# Designing a nanobody against a putative Croceibacter lipoprotein

The target, a putative lipoprotein from Croceibacter: MLRTYIKTILIVLGFGLSSCNSQTTEVITVVNEEEFNTLLANNSNAQLIDVRTVNEFNNGFINNAENIVYDINFKNKLEALDKTKPVMVYCKSGGRSAKASKILEAEGFKIVYDLDGGYDNYRKKAQ

The starting nanobody: DVQLVESGGGLVQPGGSLRLSCAASGFTFSRFAMGWFRQAPGKEREFIGAITSSGGETFYAVSVKGRFTISRDNSKNTLYLQMNSLRPEDTAVYYCAAGLVFSAGSTDYYYWGQGTLVTVSS

Folding the sequences together gives this model.
Amino acid sequence: MLRTYIKTILIVLGFGLSSCNSQTTEVITVVNEEEFNTLLANNSNAQLIDVRTVNEFNNGFINNAENIVYDINFKNKLEALDKTKPVMVYCKSGGRSAKASKILEAEGFKIVYDLDGGYDNYRKKAQ
Amino acid sequence: DVQLVESGGGLVQPGGSLRLSCAASGFTFSRFAMGWFRQAPGKEREFIGAITSSGGETFYAVSVKGRFTISRDNSKNTLYLQMNSLRPEDTAVYYCAAGLVFSAGSTDYYYWGQGTLVTVSS
């Protein structure tokens, strides 16, 4: 009984460690502004998207960002992005970009960096 | 040491043109968004326009749209402002600024030049 349970636990932990291959599929990483800037500087092929509204974007955005508004149609707007290249995503404060990141992962994007604290925090730290 | 140095200011008649330059050193110019600002005597500093680090997007204040053009040459670390159809109201000290966001807000810019005076008078 106990020996069989130990072996079953080890097999489950083995499959749990295979489910820990989900860590190797850790597509979404939440990063602070310093990490975000380092990634932008070191990855010339990174795709920087702003998922805020058009009005928010028109009032200021992170340098070179493309506006892809987070709304009910968001996943239908991703065809111009290369799924094999990193995507850097942000919104105003982190809520929409967290949701956008999950959609990007579900659509087959391999590397997503989500800016913690969004545009509002980033512009304060840029000073 | 980070430096932004504006040049090309001077006296010009109304309807004339000037081209300002902003020479950058001490930082990776090609990584920064750039802005132009001006300050007339006795007035608050005014946003003129901005350009992304790639040059892919520009934005202009309504007061200068259609008359002023921002461009950049990343190989020369230089920002430009072409000013056409100048008016007496364009008389100001013109400043370039560098930041990590594309914005009309002066507080979003890290580095600032000393300014160059443009006088539009007959």
């Amino acid at each position: 009984m106990l020996r069989t349970y130990i072996k079953t636990i080890l097999i489950v932990l083995g499959f749990g460690l295979s489910s820990c291959n989900s860590q190797t599929t850790e597509v979404i990483t939440v990063v602070n502004e310093e990490e975000f800037n380092t990634l932008l500087a070191n990855n010339s092929n990174a795709q920087l998207i702003d998922v805020r509204t058009v009005n928010e974007f028109n009032n200021g955005f992170i340098n070179n960002a493309e506006n892809i508004v987070y709304d009910i149609n968001f996943k239908n707007k991703l065809e111009a992005l290369d799924k094999t290249k990193p995507v850097m995503v942000y919104c105003k404060s982190g809520g929409r970009s967290a949701k956008a990141s999950k959609i990007l992962e579900a659509e087959g994007f391999k590397i997503v960096y989500d800016l913690d604290g969004g545009y509002d925090n980033y512009r304060k730290k840029a000073q | 040491d980070v430096q932004l140095v504006e040049s090309g200011g001077g006296l010009v008649q109304p309807g004339g043109s000037l081209r300002l330059s902003c020479a950058a050193s001490g930082f990776t110019f090609s990584r920064f968004a750039m802005g132009w600002f001006r300050q007339a005597p006795g007035k608050e500093r005014e946003f003129i326009g901005a350009i992304t680090s790639s040059g892919g997007e520009t934005f202009y204040a309504v007061s200068v749209k259609g008359r002023f053009t921002i461009s950049r040459d990343n190989s020369k670390n230089t920002l430009y402002l072409q000013m056409n159809s100048l008016r007496p109201e364009d008389t100001a000290v013109y400043y370039c600024a560098a930041g990590l966001v594309f914005s009309a807000g002066s507080t979003d810019y890290y580095y600032w030049g000393q300014g160059t005076l443009v006088t539009v008078s007959s």

The site centres on a target loop, G60 to A65, and neighbouring helices that carry target A41, Y119, Y122, R123 and A126. All three of the nanobody's binding loops, CDR1 to CDR3, reach it. Residues belong to the binder unless marked as the target's, and numbering is sequential along each chain, with no antibody scheme. Every structure and outcome here comes from a model's prediction, not from an experiment.

1. Do S53G, L100I and S103K make the starting design a weaker binder? S53 in CDR2 hydrogen-bonds to target N63 and N64. In CDR3, L100 pairs backbones with target N63 and rests on target Y122, while S103 grazes target G60 and Y119. Prediction: Yes, far weaker. No reliable binding pose emerges, so contacts cannot show which substitution is responsible.

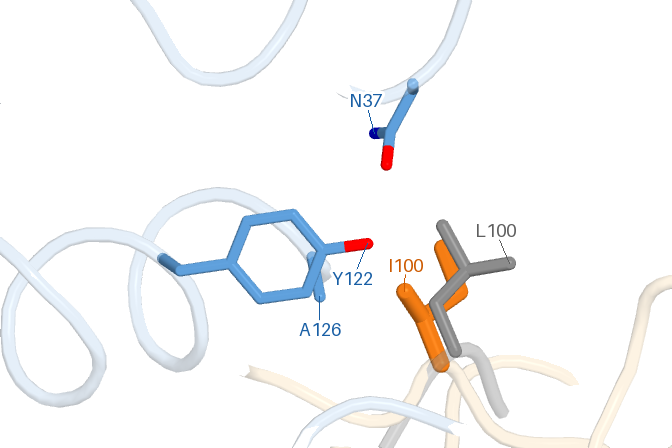
L100I near target N37, Y122 and A126, with the old side chain gray, the new one orange and target residues blue. Here and below, any dashes link polar atoms that lie close in one sampled model; the text counts only contacts that most of the models share.

2. How do T52I and S53G rate as a modification to binding? In CDR2, T52 lies against target F61, and S53 bonds to target N63 and N64. Prediction: Beneficial, most likely, and both carry forward. I52 touches target F61 and N64, while G53 keeps only the backbone hydrogen bond to target N63. A33 gains a backbone bond to that asparagine, and V101 reaches target F61. A greasier side chain beside a smaller one may let the loop settle closer, though neither is tested alone.

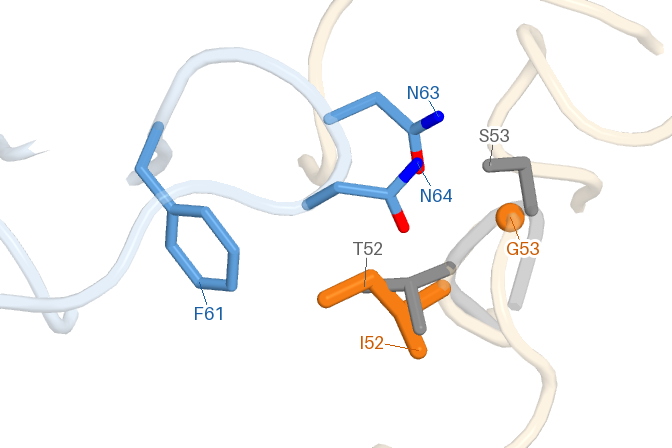
T52I and S53G with target F61, N63 and N64.

3. What should we expect of S54G, L100W and F102L relative to the best design so far? S54 makes a backbone bond to target N64, L100 meets target N63 and Y122, and F102 in CDR3 both packs and pairs backbones with target F61. Prediction: Likely impaired. Those backbone bonds survive, W100 adds target A126 and L102 adds target N63. However, A33 loses its bond to target N63 and I52 leaves target N64, perhaps because the bulky tryptophan shifts the fit.

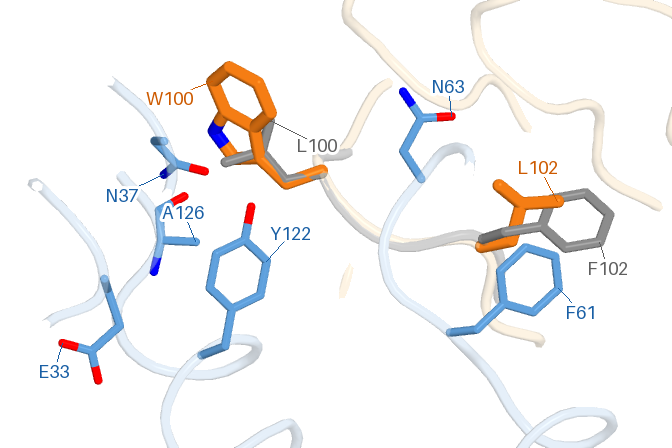
L100W and F102L with target F61, N63, Y122 and A126.

4. Would G53T, E57Y and T107H weaken binding? G53 has its backbone bond to target N63, whereas E57 in CDR2 only brushes target F61, and T107 in CDR3 target Q127. Prediction: Yes, greatly. The mutant cannot be placed with confidence. Threonine's branched side chain might crowd the target loop where glycine leaves room.

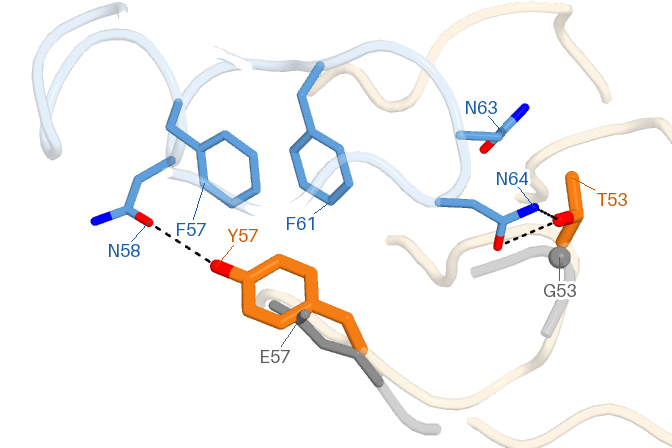
G53T and E57Y with target F61, N63 and N64.

5. How would you rate G53S, L100V and Y110S? G53 and L100 both bond to target N63, L100 also leans on target Y122, and Y110 in CDR3 skims target A126. Prediction: Very harmful, most likely. No dependable complex forms. Since the starting design tolerates S53, suspicion falls on the other substitutions or on the combination.

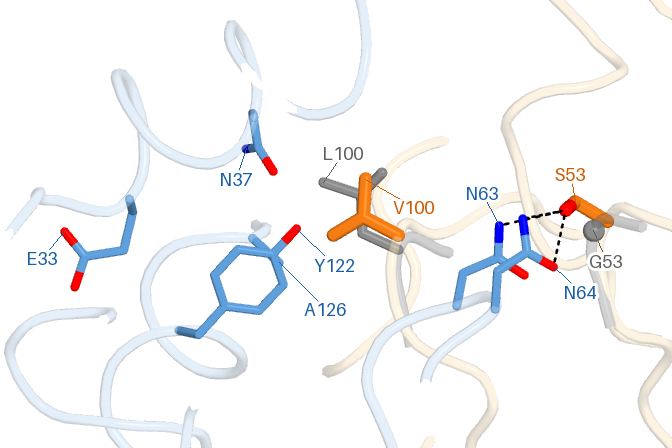
L100V and G53S with target N63, N64 and Y122.

6. What is the expected outcome of I52Y, F102V and D108P? I52 and F102 both press against target F61, and D108 in CDR3 forms a salt bridge with target R123. Prediction: Likely much impaired. The pose becomes uncertain. Proline cannot supply the charge pair, and resizing two side chains around target F61 plausibly spoils the packing too.

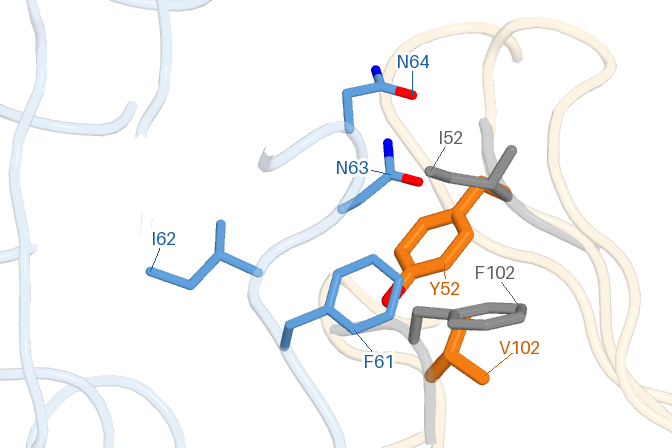
F102V and I52Y with target F61, I62, N63 and N64.

7. Is the binder weaker with V101Y, F102L and Y110L? V101 nestles among target F61, I62, Y119 and Y122, F102 holds target F61, and Y110 just reaches target A126. Prediction: Yes, by a wide margin. No convincing pose is found. Mutant 3 still docks with L102, so a likelier cause is a tyrosine too large for the hollow around position 101.

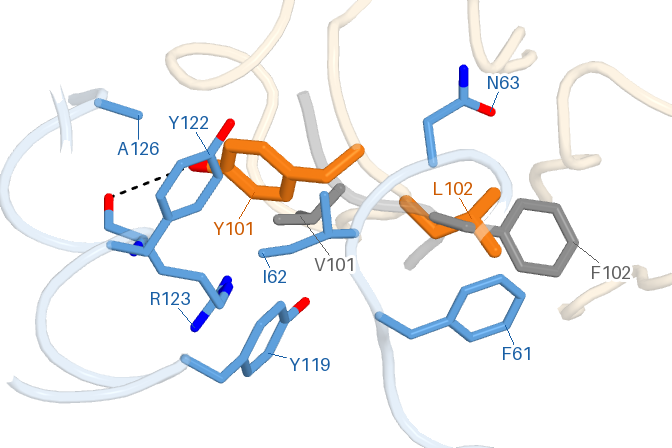
V101Y and F102L with target F61, I62, Y119 and Y122.

8. Are R31Y, I52A and G53Y helpful, harmful or neutral? R31 in CDR1 lies along target L40 and A41 and, like G53, makes a backbone bond to target N63. I52 covers target F61 and N64. Prediction: Very harmful, most likely. The model finds no trustworthy arrangement. Alanine may give up hydrophobic contact while tyrosine overfills position 53.

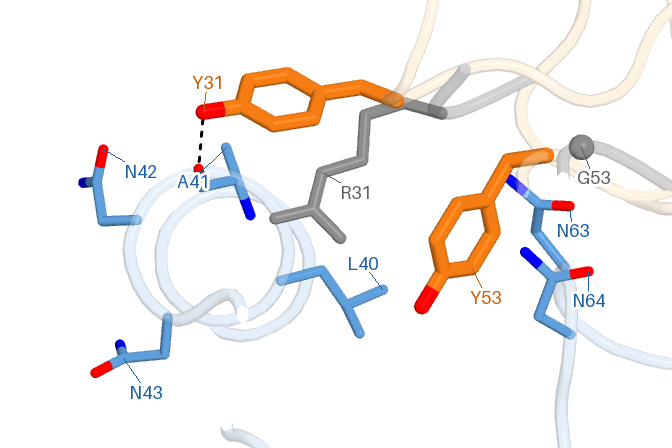
R31Y and G53Y with target L40, A41, N63 and N64.

9. How should R31I with G53D compare with the best design so far? Both old residues make backbone bonds to target N63, and R31 also touches target L40 and A41. Prediction: Likely far worse. Docking is unreliable, possibly because aspartate brings bulk and charge into a tight space.

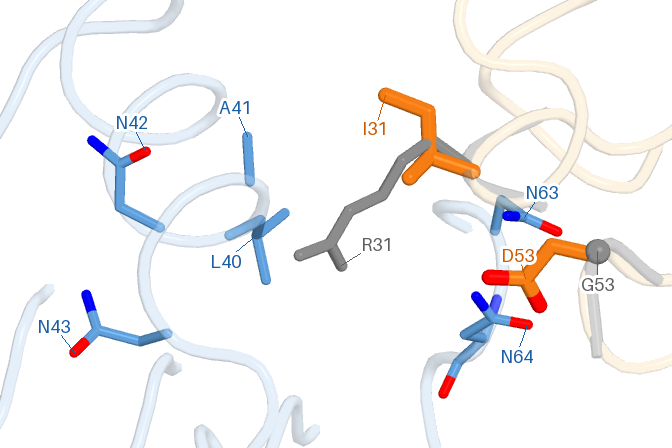
R31I and G53D with target L40, A41, N63 and N64.

10. Do R31N, L100V and Y110H cost the binder any strength? R31 contacts target L40, A41 and N63, L100 contacts target N63 and Y122, and Y110 grazes target A126. Prediction: Yes, a great deal. No clear pose remains. As in mutants 1 and 5, position 100 receives a side chain branched next to the backbone, which may disturb the pairing with target N63.

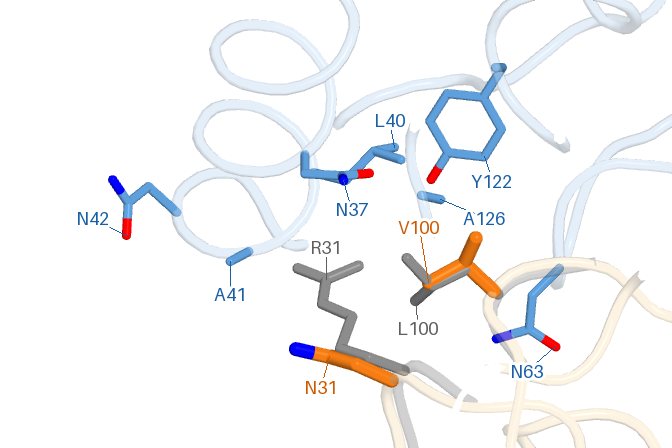
L100V and R31N with target L40, A41, N63 and Y122.

11. What rating do S30G, G53A and V101I deserve? S30 in CDR1 lightly touches target N63 and N64, G53 bonds to target N63, and V101 sits among target F61, I62, Y119 and Y122. Prediction: Very harmful, most likely. There is no reliable interface to inspect. Even a methyl group at 53 might be unwelcome beside I52, but the cause is not isolated.

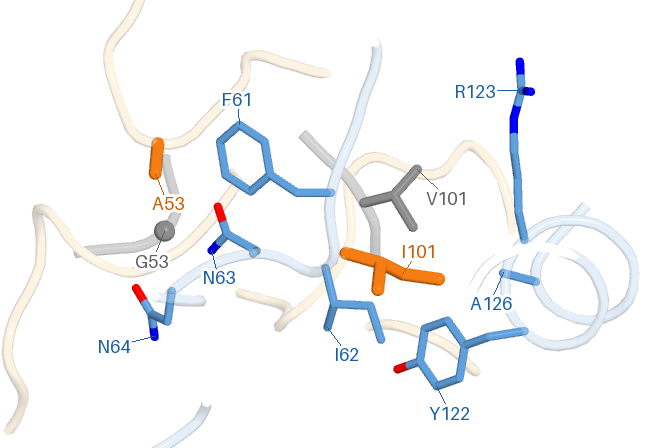
V101I and G53A with target F61, I62, N63 and Y122.

12. What outcome would you expect from F32Y, E57R and V101I? F32 in CDR1 brushes target N63, E57 brushes target F61, and V101 occupies its hydrophobic hollow. Prediction: Likely improved, and all three are kept. Y32 remains marginal, R57 packs against target F61, and I101 adds target R123 to valine's contacts. Fuller packing may explain the gain. V101I alone now seems an unlikely explanation for mutant 11.

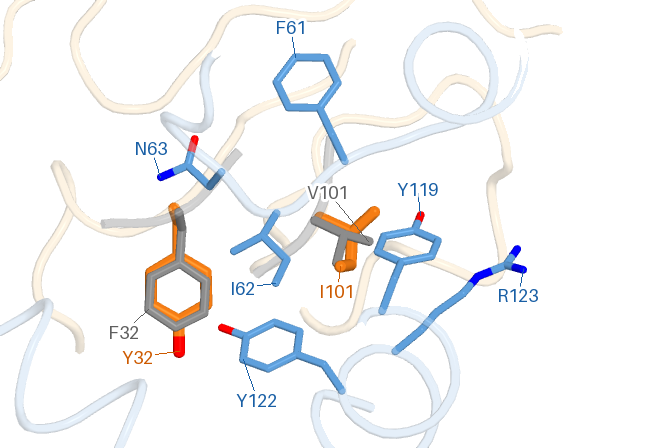
V101I and F32Y with target F61, N63, Y119, Y122 and R123.

13. Does R31N on its own make a weaker binder? R31 now rests on target A41 and keeps its backbone bond to target N63. Prediction: Not weaker, just about equivalent, so R31 stays. N31 gives up the packing but retains the bond, suggesting that the arginine side chain contributes little.

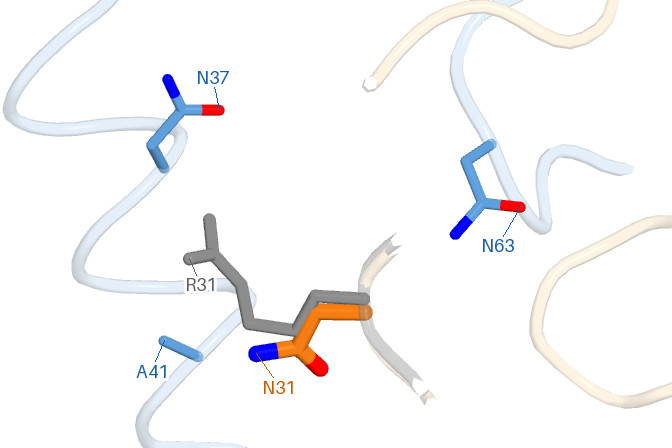
R31N with target N37, A41 and N63.

14. How does Y110S rate by itself? In the best design so far, Y110 lies against target Q127. Prediction: Beneficial, most likely, and it carries forward. S110 trades that packing for a hydrogen bond to the backbone of target A126. A short polar side chain appears to suit this end of the helix, and it probably does not account for mutant 5.

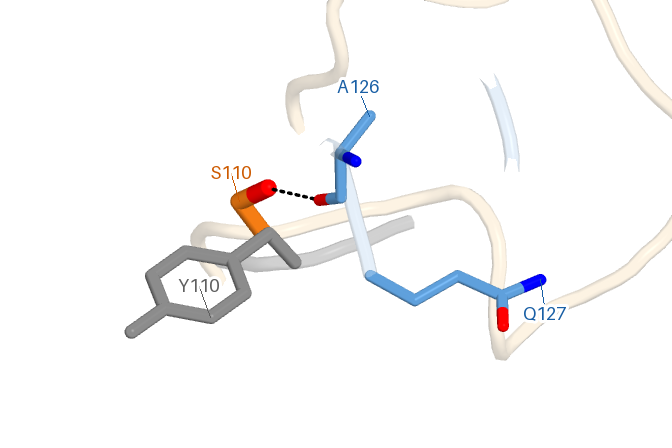
Y110S with target A126 and Q127.

15. Where should A104R stand relative to the best design so far? A104 in CDR3 has no consistent contact with the target. Prediction: Likely comparable, and it is not adopted. R104 bonds to the backbone of target N58 and S54 gains a bond to target N64, but I52 loses contact with that asparagine. The gains and the loss may cancel.

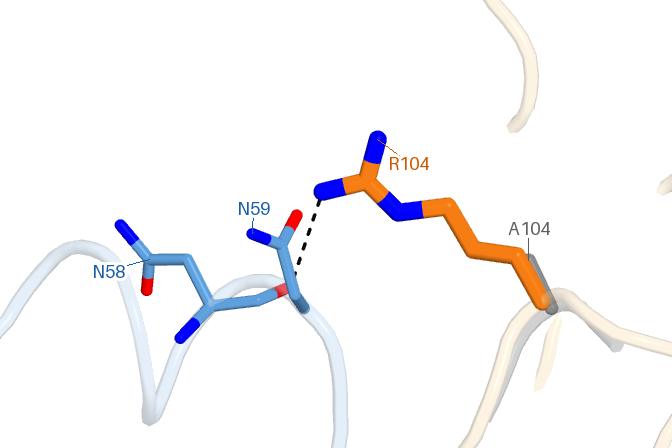
A104R with target N58 and N59.

16. Might R31N, S54G and F102L together weaken binding? The old residues make backbone bonds to target N63, N64 and F61 respectively, with R31 also resting on target A41 and F102 on target F61. Prediction: Not weaker; stronger, in fact, and all three are kept. These bonds persist, and L102 still packs against target F61. R57 gains a bond to the backbone of target N64, and F59 reaches target F61. Meanwhile, S30 loses a backbone bond to target N64, and I101 leaves target F61 and I62. Smaller side chains may let CDR2 seat better, which also points to L100W as the trouble in mutant 3.

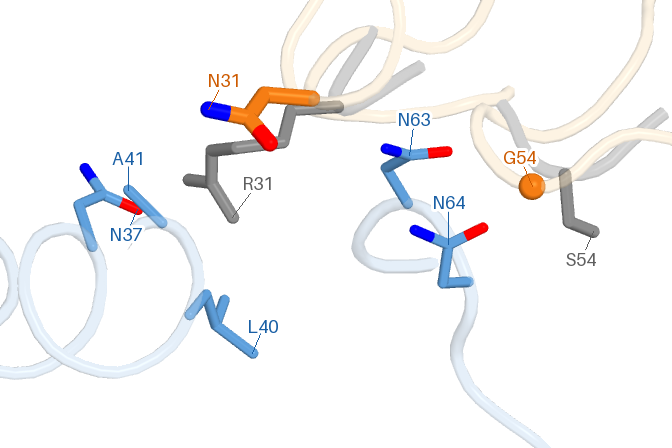
R31N and S54G with target A41, N63 and N64.

17. How would you judge A33Y, G53E and T107E? A33 in CDR1 touches and bonds to target N63, G53 makes backbone bonds to target N63 and N64, and T107 skims target Q127. Prediction: Very harmful, most likely. No credible pose results, perhaps because two large side chains replace tiny ones right against the target loop.

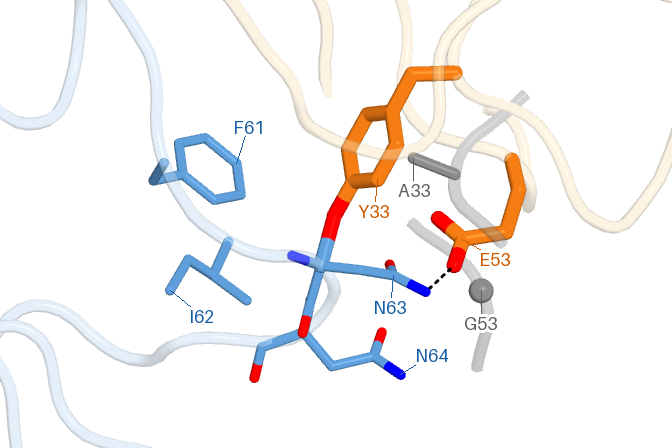
A33Y and G53E with target F61, I62, N63 and N64.

The best design overall is mutant 16, which is predicted to bind far better than the start and has a confidently modelled interface. It carries R31N, F32Y, T52I, S53G, S54G, E57R, V101I, F102L and Y110S.

Its sequence: DVQLVESGGGLVQPGGSLRLSCAASGFTFSNYAMGWFRQAPGKEREFIGAIIGGGGRTFYAVSVKGRFTISRDNSKNTLYLQMNSLRPEDTAVYYCAAGLILSAGSTDYSYWGQGTLVTVSS

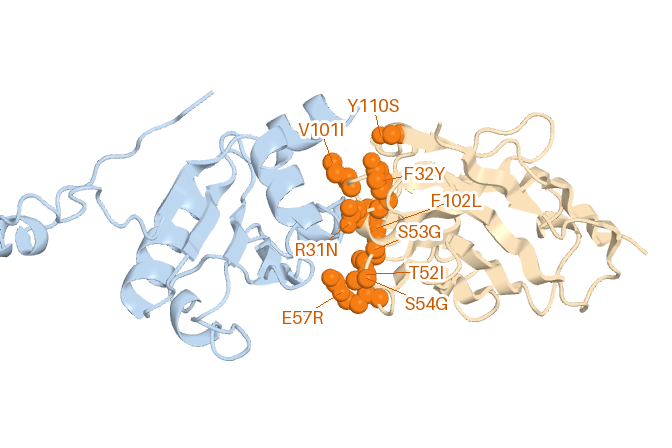
The final complex, with the target pale blue, the binder pale orange and side chains that differ from the start as orange spheres.

The predictions favor a binder that holds the target loop through backbone hydrogen bonds. L100 and L102 pair with target N63 and F61, while N31, A33, G53 and G54 gather around target N63 and N64. Small residues appear to suit 33, 53 and 54.

Around this core, they favor hydrophobic side chains: I52, F59 and L102 on target F61, L100 on target Y122, and I101 against target Y119, Y122 and R123. Polar residues complete the rim, with salt bridges from R57 to target E66 and from D108 to target R123, and a bond from S110 to the backbone of target A126.

The predictions argue against replacing glycine at 53 or leucine at 100, putting tyrosine at 33, 52 or 101, and putting proline at 108. Each of these warnings comes from mutants with several substitutions, so the individual blame remains an inference.